Researcher: One arginine stands out at this site on a YigZ family protein from a Clostridiales bacterium: the starting nanobody meets it with aromatic rings, a hydrogen bond and a salt bridge.

The target is: MEFAKTNEIVEKKSKFLGFLLECEDEETIKKALECLKKEHKKANHICWAGRMKSPFFEKAVDDGEPSGTAGRPILGVMQKKDKQNACIFVVRYFGGIKLGAGGLVRAYAKVAADLLQ

The starting binder is: QVQLQESGGGLVQAGGSLRLSCAASGRTSSIIVMGWFRKAPGKEREFVAAIILGLDVTYYADSVKGRFAFSRDNAKNTVYLQMNSLKPEDTAVYYCVAYTDSSSSGSSGEDKDYWGQGTQVTVSS

Here is the predicted structure of the unmutated complex.
Amino acid sequence: MEFAKTNEIVEKKSKFLGFLLECEDEETIKKALECLKKEHKKANHICWAGRMKSPFFEKAVDDGEPSGTAGRPILGVMQKKDKQNACIFVVRYFGGIKLGAGGLVRAYAKVAADLLQ
Amino acid sequence: QVQLQESGGGLVQAGGSLRLSCAASGRTSSIIVMGWFRKAPGKEREFVAAIILGLDVTYYADSVKGRFAFSRDNAKNTVYLQMNSLKPEDTAVYYCVAYTDSSSSGSSGEDKDYWGQGTQVTVSS
């Protein structure tokens, strides 16, 4: 699976790996998610958001993070930047120090914002 | 410390509108997210809407998207939730929340969630 851009940030020892997929159908999103799950079997969370114009698609997935702290911040950034026909995945490895909800929102939003620079 | 004061709850008929307000005071410079959660009897607390202040990004739960609108007044450190097309299932205690992030300040302090005391919204059929 080839991603248009990747990045990484570290917050309180947690590692957040970002993956930008340019795509025009849900099947490509499903294949990318399967690839990331296989490559990152020990990841604590694989959160994501996707937007497509035709047919219309918008989805945000928190994958076990607290509600509204991961996928929705990612989608919000994509919407603010008017990024379409794309999906952003963020793979998180927990580093032993818990982030509060604010720290999570900021980390997921920052990964997404940096990918769309 | 951050203190949150909610207002604007009440009783309204289905299809009606309400506007909730939440004023923040205290150490407001540490706030990075403001938002709303709600708690209905017999249900778990549910995310409703939030704004990421540094990015000026708003986002919503699917159940309220298109009906609720989040806004803010920076001069008053106040956020609003405009609730339109209200349904009986929107009946809940609505809580304002502020999320802080001590890592951005470079000083002592931990990430903390600050919650208002809640305001009741009741939507009659």

Modeller: That is target Arg72, numbering each chain sequentially rather than by an antibody scheme. All structures and outcomes here are computed, not measured.

Researcher: Binder Tyr59, in CDR2, rests on target Arg72 and Pro73 and hydrogen-bonds to the Gly68 backbone. Before I order Tyr59His, does it hurt binding?

Modeller: Yes, predicted binding suffers. Histidine keeps the packing but loses the hydrogen bond, and binder Asp101 loses its salt bridge to target Arg106. A smaller, more polar ring probably suits this patch less well.

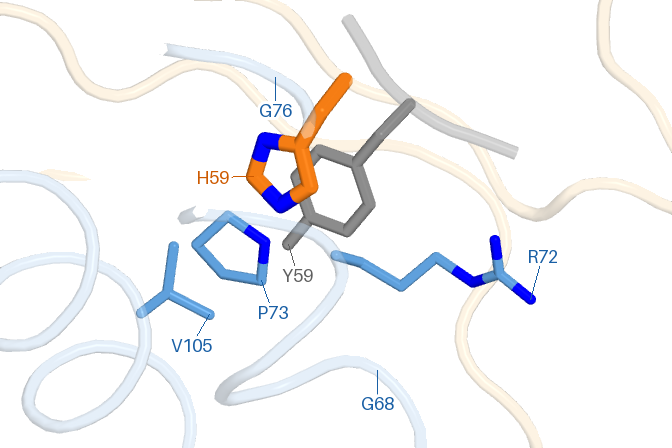
Tyr59His near target Gly68, Arg72 and Pro73, with the old side chain gray, the new one orange and target residues blue. Dashes in these pictures mark polar contacts in a single prediction; the description keeps to bonds found in a majority of the models.

Researcher: Binder Asp56 holds target Lys80 through a salt bridge and a backbone hydrogen bond. With Asp56Trp+Tyr59Asn, which also replaces that tyrosine, would the complex be more or less stable?

Modeller: Far less stable in the prediction, with no reliable pose. Losing the charge pair, losing the ring at 59 or adding bulk at 56 could each contribute.

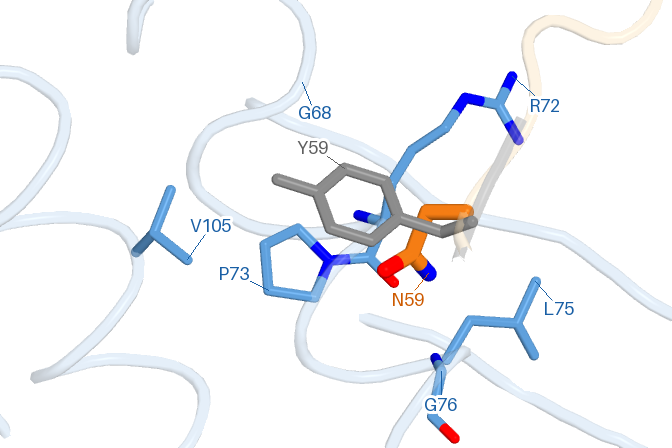
Tyr59Asn, laid onto the earlier pose, near target Gly68, Arg72 and Pro73.

Researcher: Binder Tyr99, in CDR3, lies against target Ala101 and Gly102. How does Tyr99Ile affect the favorability of binding?

Modeller: Computed favorability drops sharply, and the binder cannot be placed with confidence. Those small target residues probably offer a flat surface that a ring covers better than a branched chain.

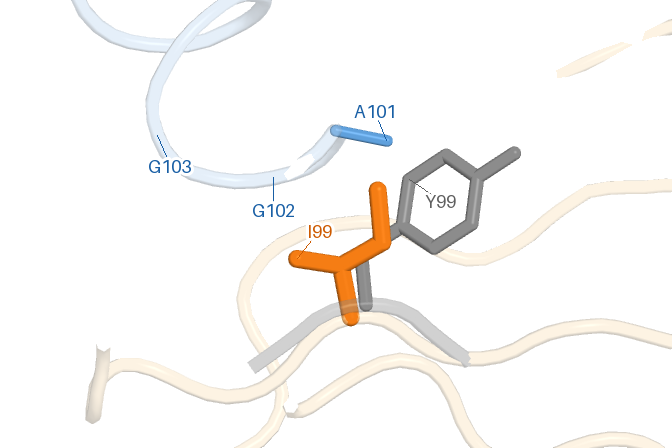
Tyr99Ile, overlaid on the earlier pose, beside target Ala101, Gly102 and Gly103.

Researcher: Binder Ser102, in CDR3, only grazes target Lys12. What does Ser102Ile do to affinity?

Modeller: Predicted affinity holds steady, and the mutation is not kept. Isoleucine finds no lasting contact, so its hydrophobic surface apparently goes unused.

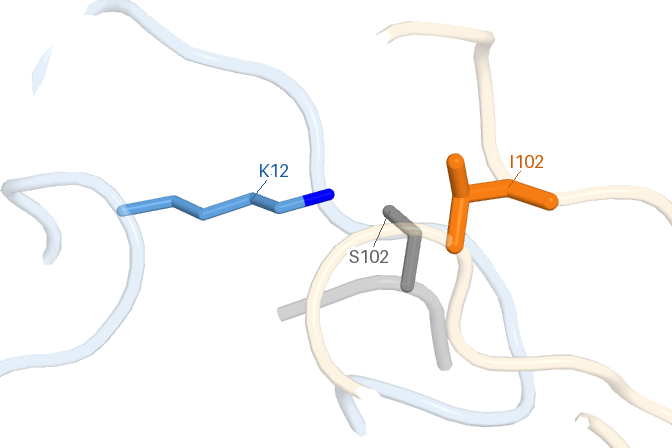
Ser102Ile beside target Lys12.

Researcher: Binder Val57, in CDR2, sits against target Gly76 and Lys80, while CDR3's Ser104 has no regular partner. Does Val57Glu+Ser104Glu reduce affinity?

Modeller: Yes, modelled affinity falls steeply, leaving no trustworthy pose. Pressing a charge against the target helix at position 57 may be costly, though this trial cannot separate the mutations.

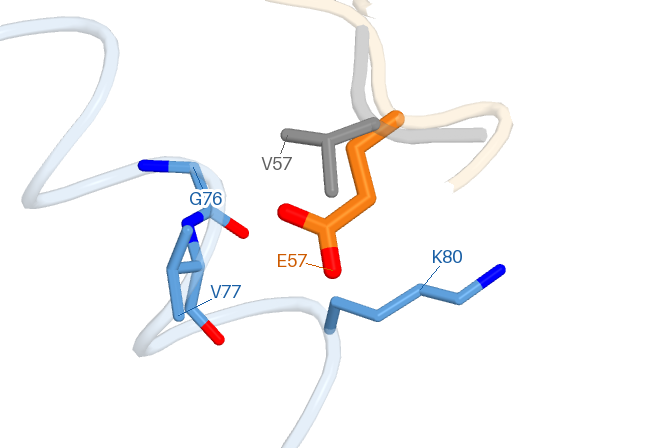
Val57Glu, laid onto the earlier pose, near target Gly76, Val77 and Lys80.

Researcher: Binder Asp111, in CDR3, forms a salt bridge with target Lys12 and a hydrogen bond to the Gly100 backbone. Is Ser102Gly+Asp111Gln, which also removes the serine near that lysine, better, worse or equivalent?

Modeller: Equivalent, as predicted, so the starting design remains the current lead. Gly102 has no steady contact, and Gln111 trades both polar interactions for packing on target Gly100. Those interactions seem dispensable here.

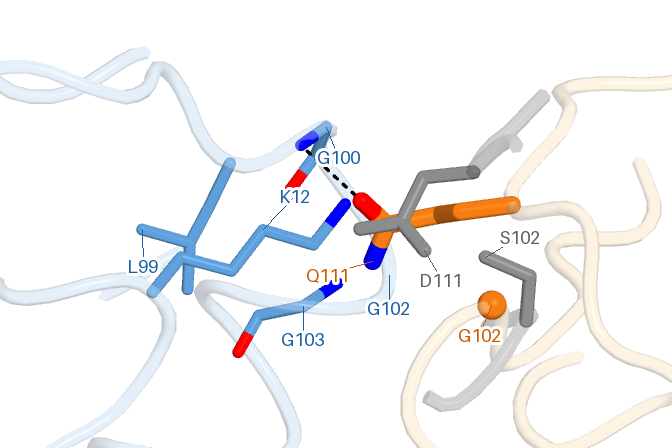
Ser102Gly+Asp111Gln near target Lys12 and Gly100.

Researcher: Binder Leu55, in CDR2, touches target Ala109, and binder Tyr99 covers target Ala101 and Gly102. Would Leu55Ile+Tyr99Arg hurt binding?

Modeller: Yes, predicted binding suffers badly, and no convincing pose emerges. That fits a need for the ring at 99, although the altered branching at 55 may share the blame.

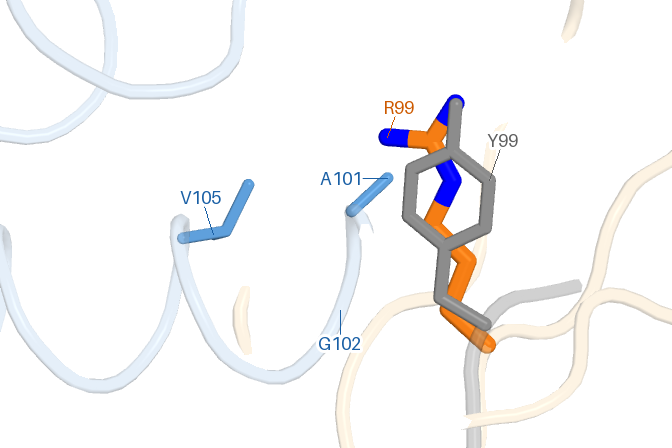
Tyr99Arg near target Ala101, Gly102 and Val105.

Researcher: Binder Asp56 pairs with target Lys80, while CDR3's Asp113 just brushes target Ala101. Would Asp56Thr+Asp113Val make the complex more or less stable?

Modeller: Less stable, by the prediction. Thr56 keeps the backbone hydrogen bond without the salt bridge, Val113 has no lasting partner, and binder Tyr59 loses its bond to target Gly68. The missing charge pair is one plausible cause.

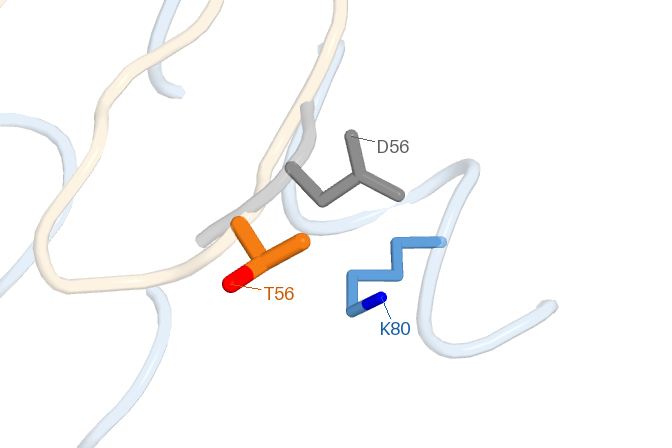
Asp56Thr beside target Lys80.

Researcher: Binder Ile52, in CDR2, leans on target Val105, and binder Tyr59 bonds to target Gly68 while covering Arg72 and Pro73. How does Ile52Val+Tyr59Phe affect the favorability of binding?

Modeller: Computed favorability goes up, and this becomes the current lead. Val52 only skims target Val105 and Ala109. Phe59 gives up the hydrogen bond but keeps its packing and reaches target Val105 too. A wholly nonpolar ring may suit that proline and valine surface, but either mutation could be responsible.

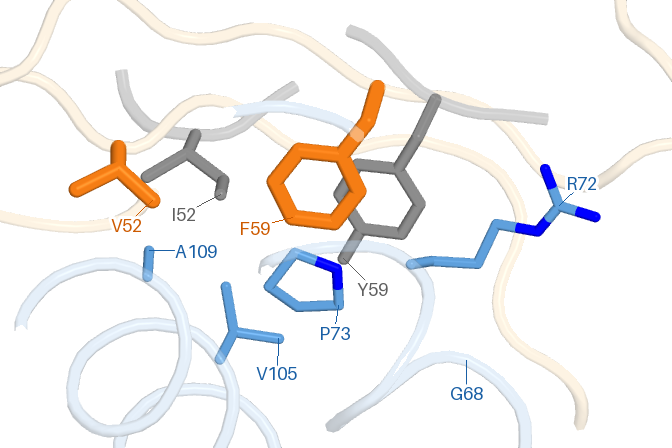
Ile52Val+Tyr59Phe near target Arg72, Pro73, Val105 and Ala109.

Researcher: Binder Phe59 now spans target Arg72, Pro73 and Val105. What does reverting it alone, Phe59Tyr, do to affinity?

Modeller: It lowers predicted affinity. Tyrosine touches the same residues without regaining its hydrogen bond, and the pose shifts, costing binder Phe37 and Phe47 their contacts with target Ala101 and Gly68, respectively. Phenylalanine therefore matters alongside Val52, perhaps because an unpaired hydroxyl is costly to bury.

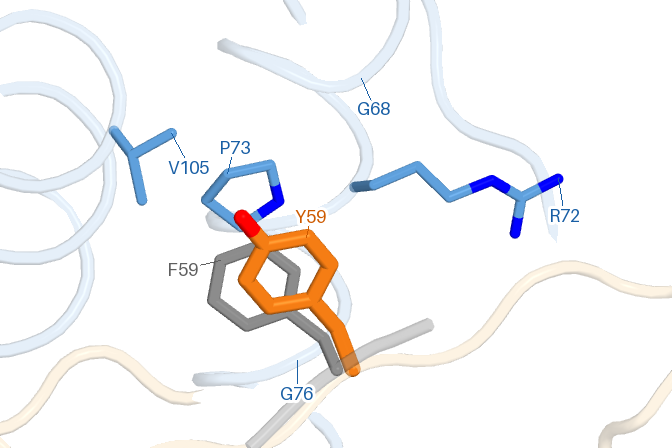
Phe59Tyr near target Gly68, Arg72, Pro73 and Val105.

Researcher: In the current lead, binder Asp111 touches target Lys12 but sits near the like charge of Glu11, and binder Asp56 still pairs with target Lys80. Does Asp56Thr+Asp111His reduce affinity?

Modeller: Yes, it reduces modelled affinity. His111 stays against the lysine without the repulsion, while Thr56 retains only the backbone bond. Both trials containing Asp56Thr lose ground, suggesting its lost salt bridge matters, though neither isolates it.

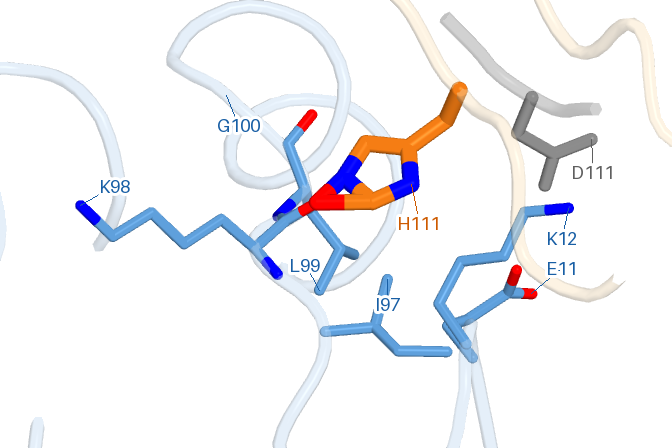
Asp111His near target Glu11 and Lys12.

Researcher: Binder Glu110, in CDR3, hardly reaches target Lys12, and binder Phe59 covers target Arg72, Pro73 and Val105. Is Phe59Tyr+Glu110Trp better, worse or equivalent?

Modeller: A worse binder, in the prediction. Tyr59 keeps those contacts, and Trp110 merely brushes target Ile97. The reversion is unfavorable alone, and tryptophan apparently fails to compensate.

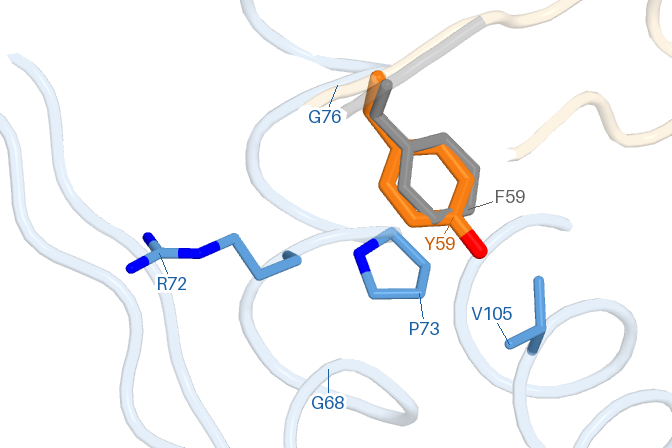
Phe59Tyr beside target Arg72, Pro73 and Val105.

Researcher: Binder Lys112, in CDR3, has no consistent contact with the target. Before I order Lys112Asp, does it hurt binding?

Modeller: No, it is predicted to help, and it joins the current lead. Asp112 forms a salt bridge with target Lys12. Binder Gly109 and Glu110 gain backbone-to-backbone hydrogen bonds with target Lys98, and binder Tyr99 bonds to target Glu11. Reversing the charge probably draws the loop against the target.

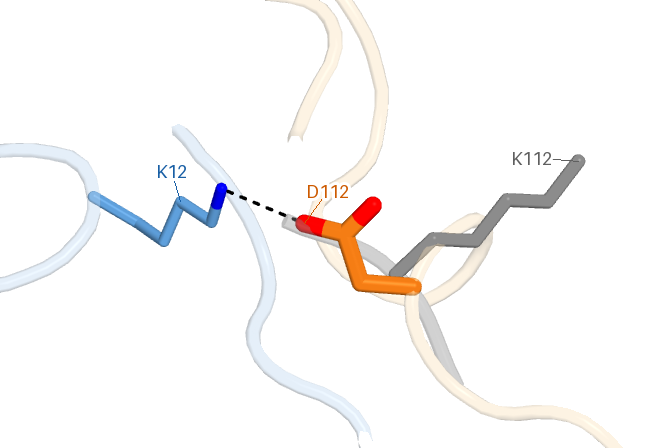
Lys112Asp beside target Lys12.

Researcher: Binder Asp113 now rests on target Gly100 and hydrogen-bonds to the backbone of Ala101, Gly102 and Gly103. Would Asp113His leave the complex more or less stable?

Modeller: More stable, as modelled, so it is carried forward. His113 itself has no steady contact, but the pose shifts: binder Ile32 and Val33 reach target Gly102, and binder Leu55 reaches target Lys110, while binder Phe37 loses packing. The contacts do not clearly explain the gain.

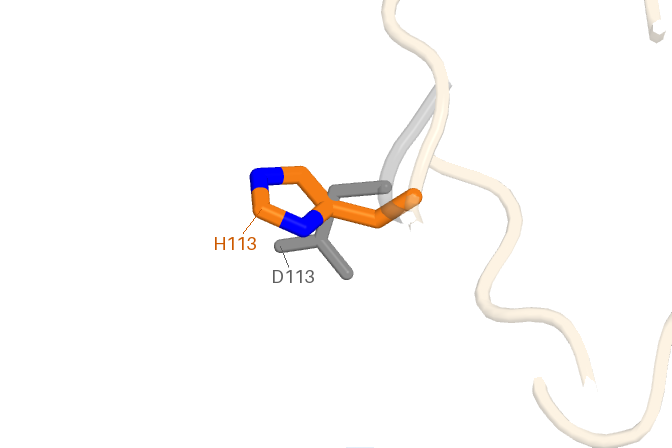
Asp113His, with the old binder laid onto the new pose and no target residue close enough to draw.

Researcher: Binder Ser102 now hydrogen-bonds to target Lys12. How does Ser102Gly affect the favorability of binding?

Modeller: Predicted favorability is essentially unaffected, and serine stays. Glycine only grazes the lysine, suggesting the hydrogen bond adds little.

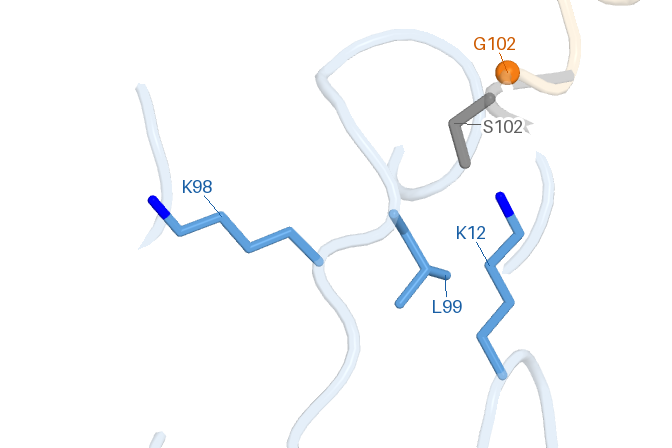
Ser102Gly near target Lys12, Lys98 and Leu99.

Researcher: Binder Leu55 lies against target Ala109 and Lys110. What does Leu55His do to affinity?

Modeller: It lowers predicted affinity greatly. His55 still touches target Lys110 and adds a backbone hydrogen bond to Lys80, but leaves Ala109. That nonpolar spot probably prefers leucine to a polar ring, although the contact changes look modest for such a drop.

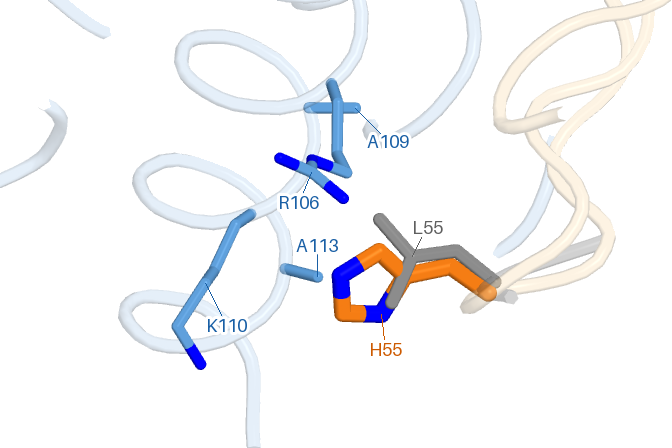
Leu55His near target Arg106, Ala109 and Lys110.

Researcher: Binder Val57 now nestles against target Gly76 and Val77. Does Val57Lys reduce affinity?

Modeller: Yes, computed affinity falls a long way, with no dependable pose. Taken with the earlier glutamate variant, this suggests the spot tolerates long, charged side chains poorly.

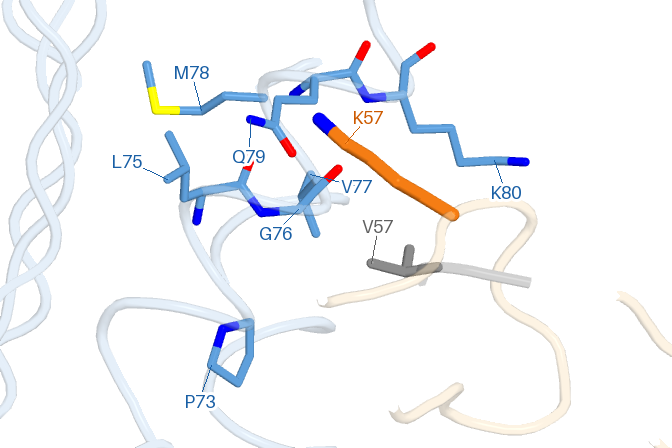
Val57Lys, overlaid on the earlier pose, near target Gly76, Val77 and Lys80.

Researcher: Which design comes out best overall?

Modeller: The one carrying Ile52Val+Tyr59Phe+Lys112Asp+Asp113His. It is predicted to bind far better than the start, with a confidently modelled interface.

Its sequence is: QVQLQESGGGLVQAGGSLRLSCAASGRTSSIIVMGWFRKAPGKEREFVAAIVLGLDVTFYADSVKGRFAFSRDNAKNTVYLQMNSLKPEDTAVYYCVAYTDSSSSGSSGEDDHYWGQGTQVTVSS

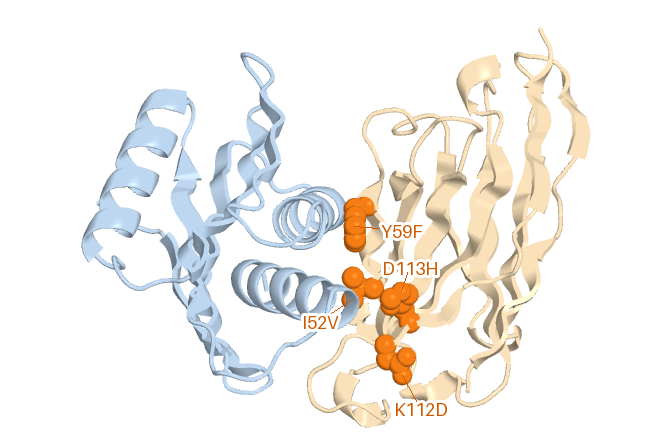
The whole final complex, with the target pale blue, the binder pale orange and side chains that differ from the start as orange spheres.

Researcher: So what does this target want from a binder?

Modeller: The predictions favor nonpolar side chains against its helices. In CDR2, that means phenylalanine at 59 on target Arg72, Pro73 and Val105, compact valine at 57 on target Gly76 and Val77, and leucine at 55 on target Ala109 and Lys110. In CDR3, they favor the tyrosine ring at 99 over target Ala101 and Gly102.

Around that core, they favor complementary charge, most clearly aspartate at 112, which pairs with target Lys12 when introduced. In the final pose, binder Asp101 bridges target Lys12 and Arg106, and binder Lys65 pairs with target Glu58. Binder Asp56 seems worth keeping, though it ends with only its backbone bond to target Lys80. Histidine at 113 is favored for unclear reasons, valine at 52 has no demonstrated benefit alone, and binder position 102 is tolerant.

They argue against charges at 57, histidine at 55, more polar replacements for phenylalanine at 59, and losing the aromatic ring at 99.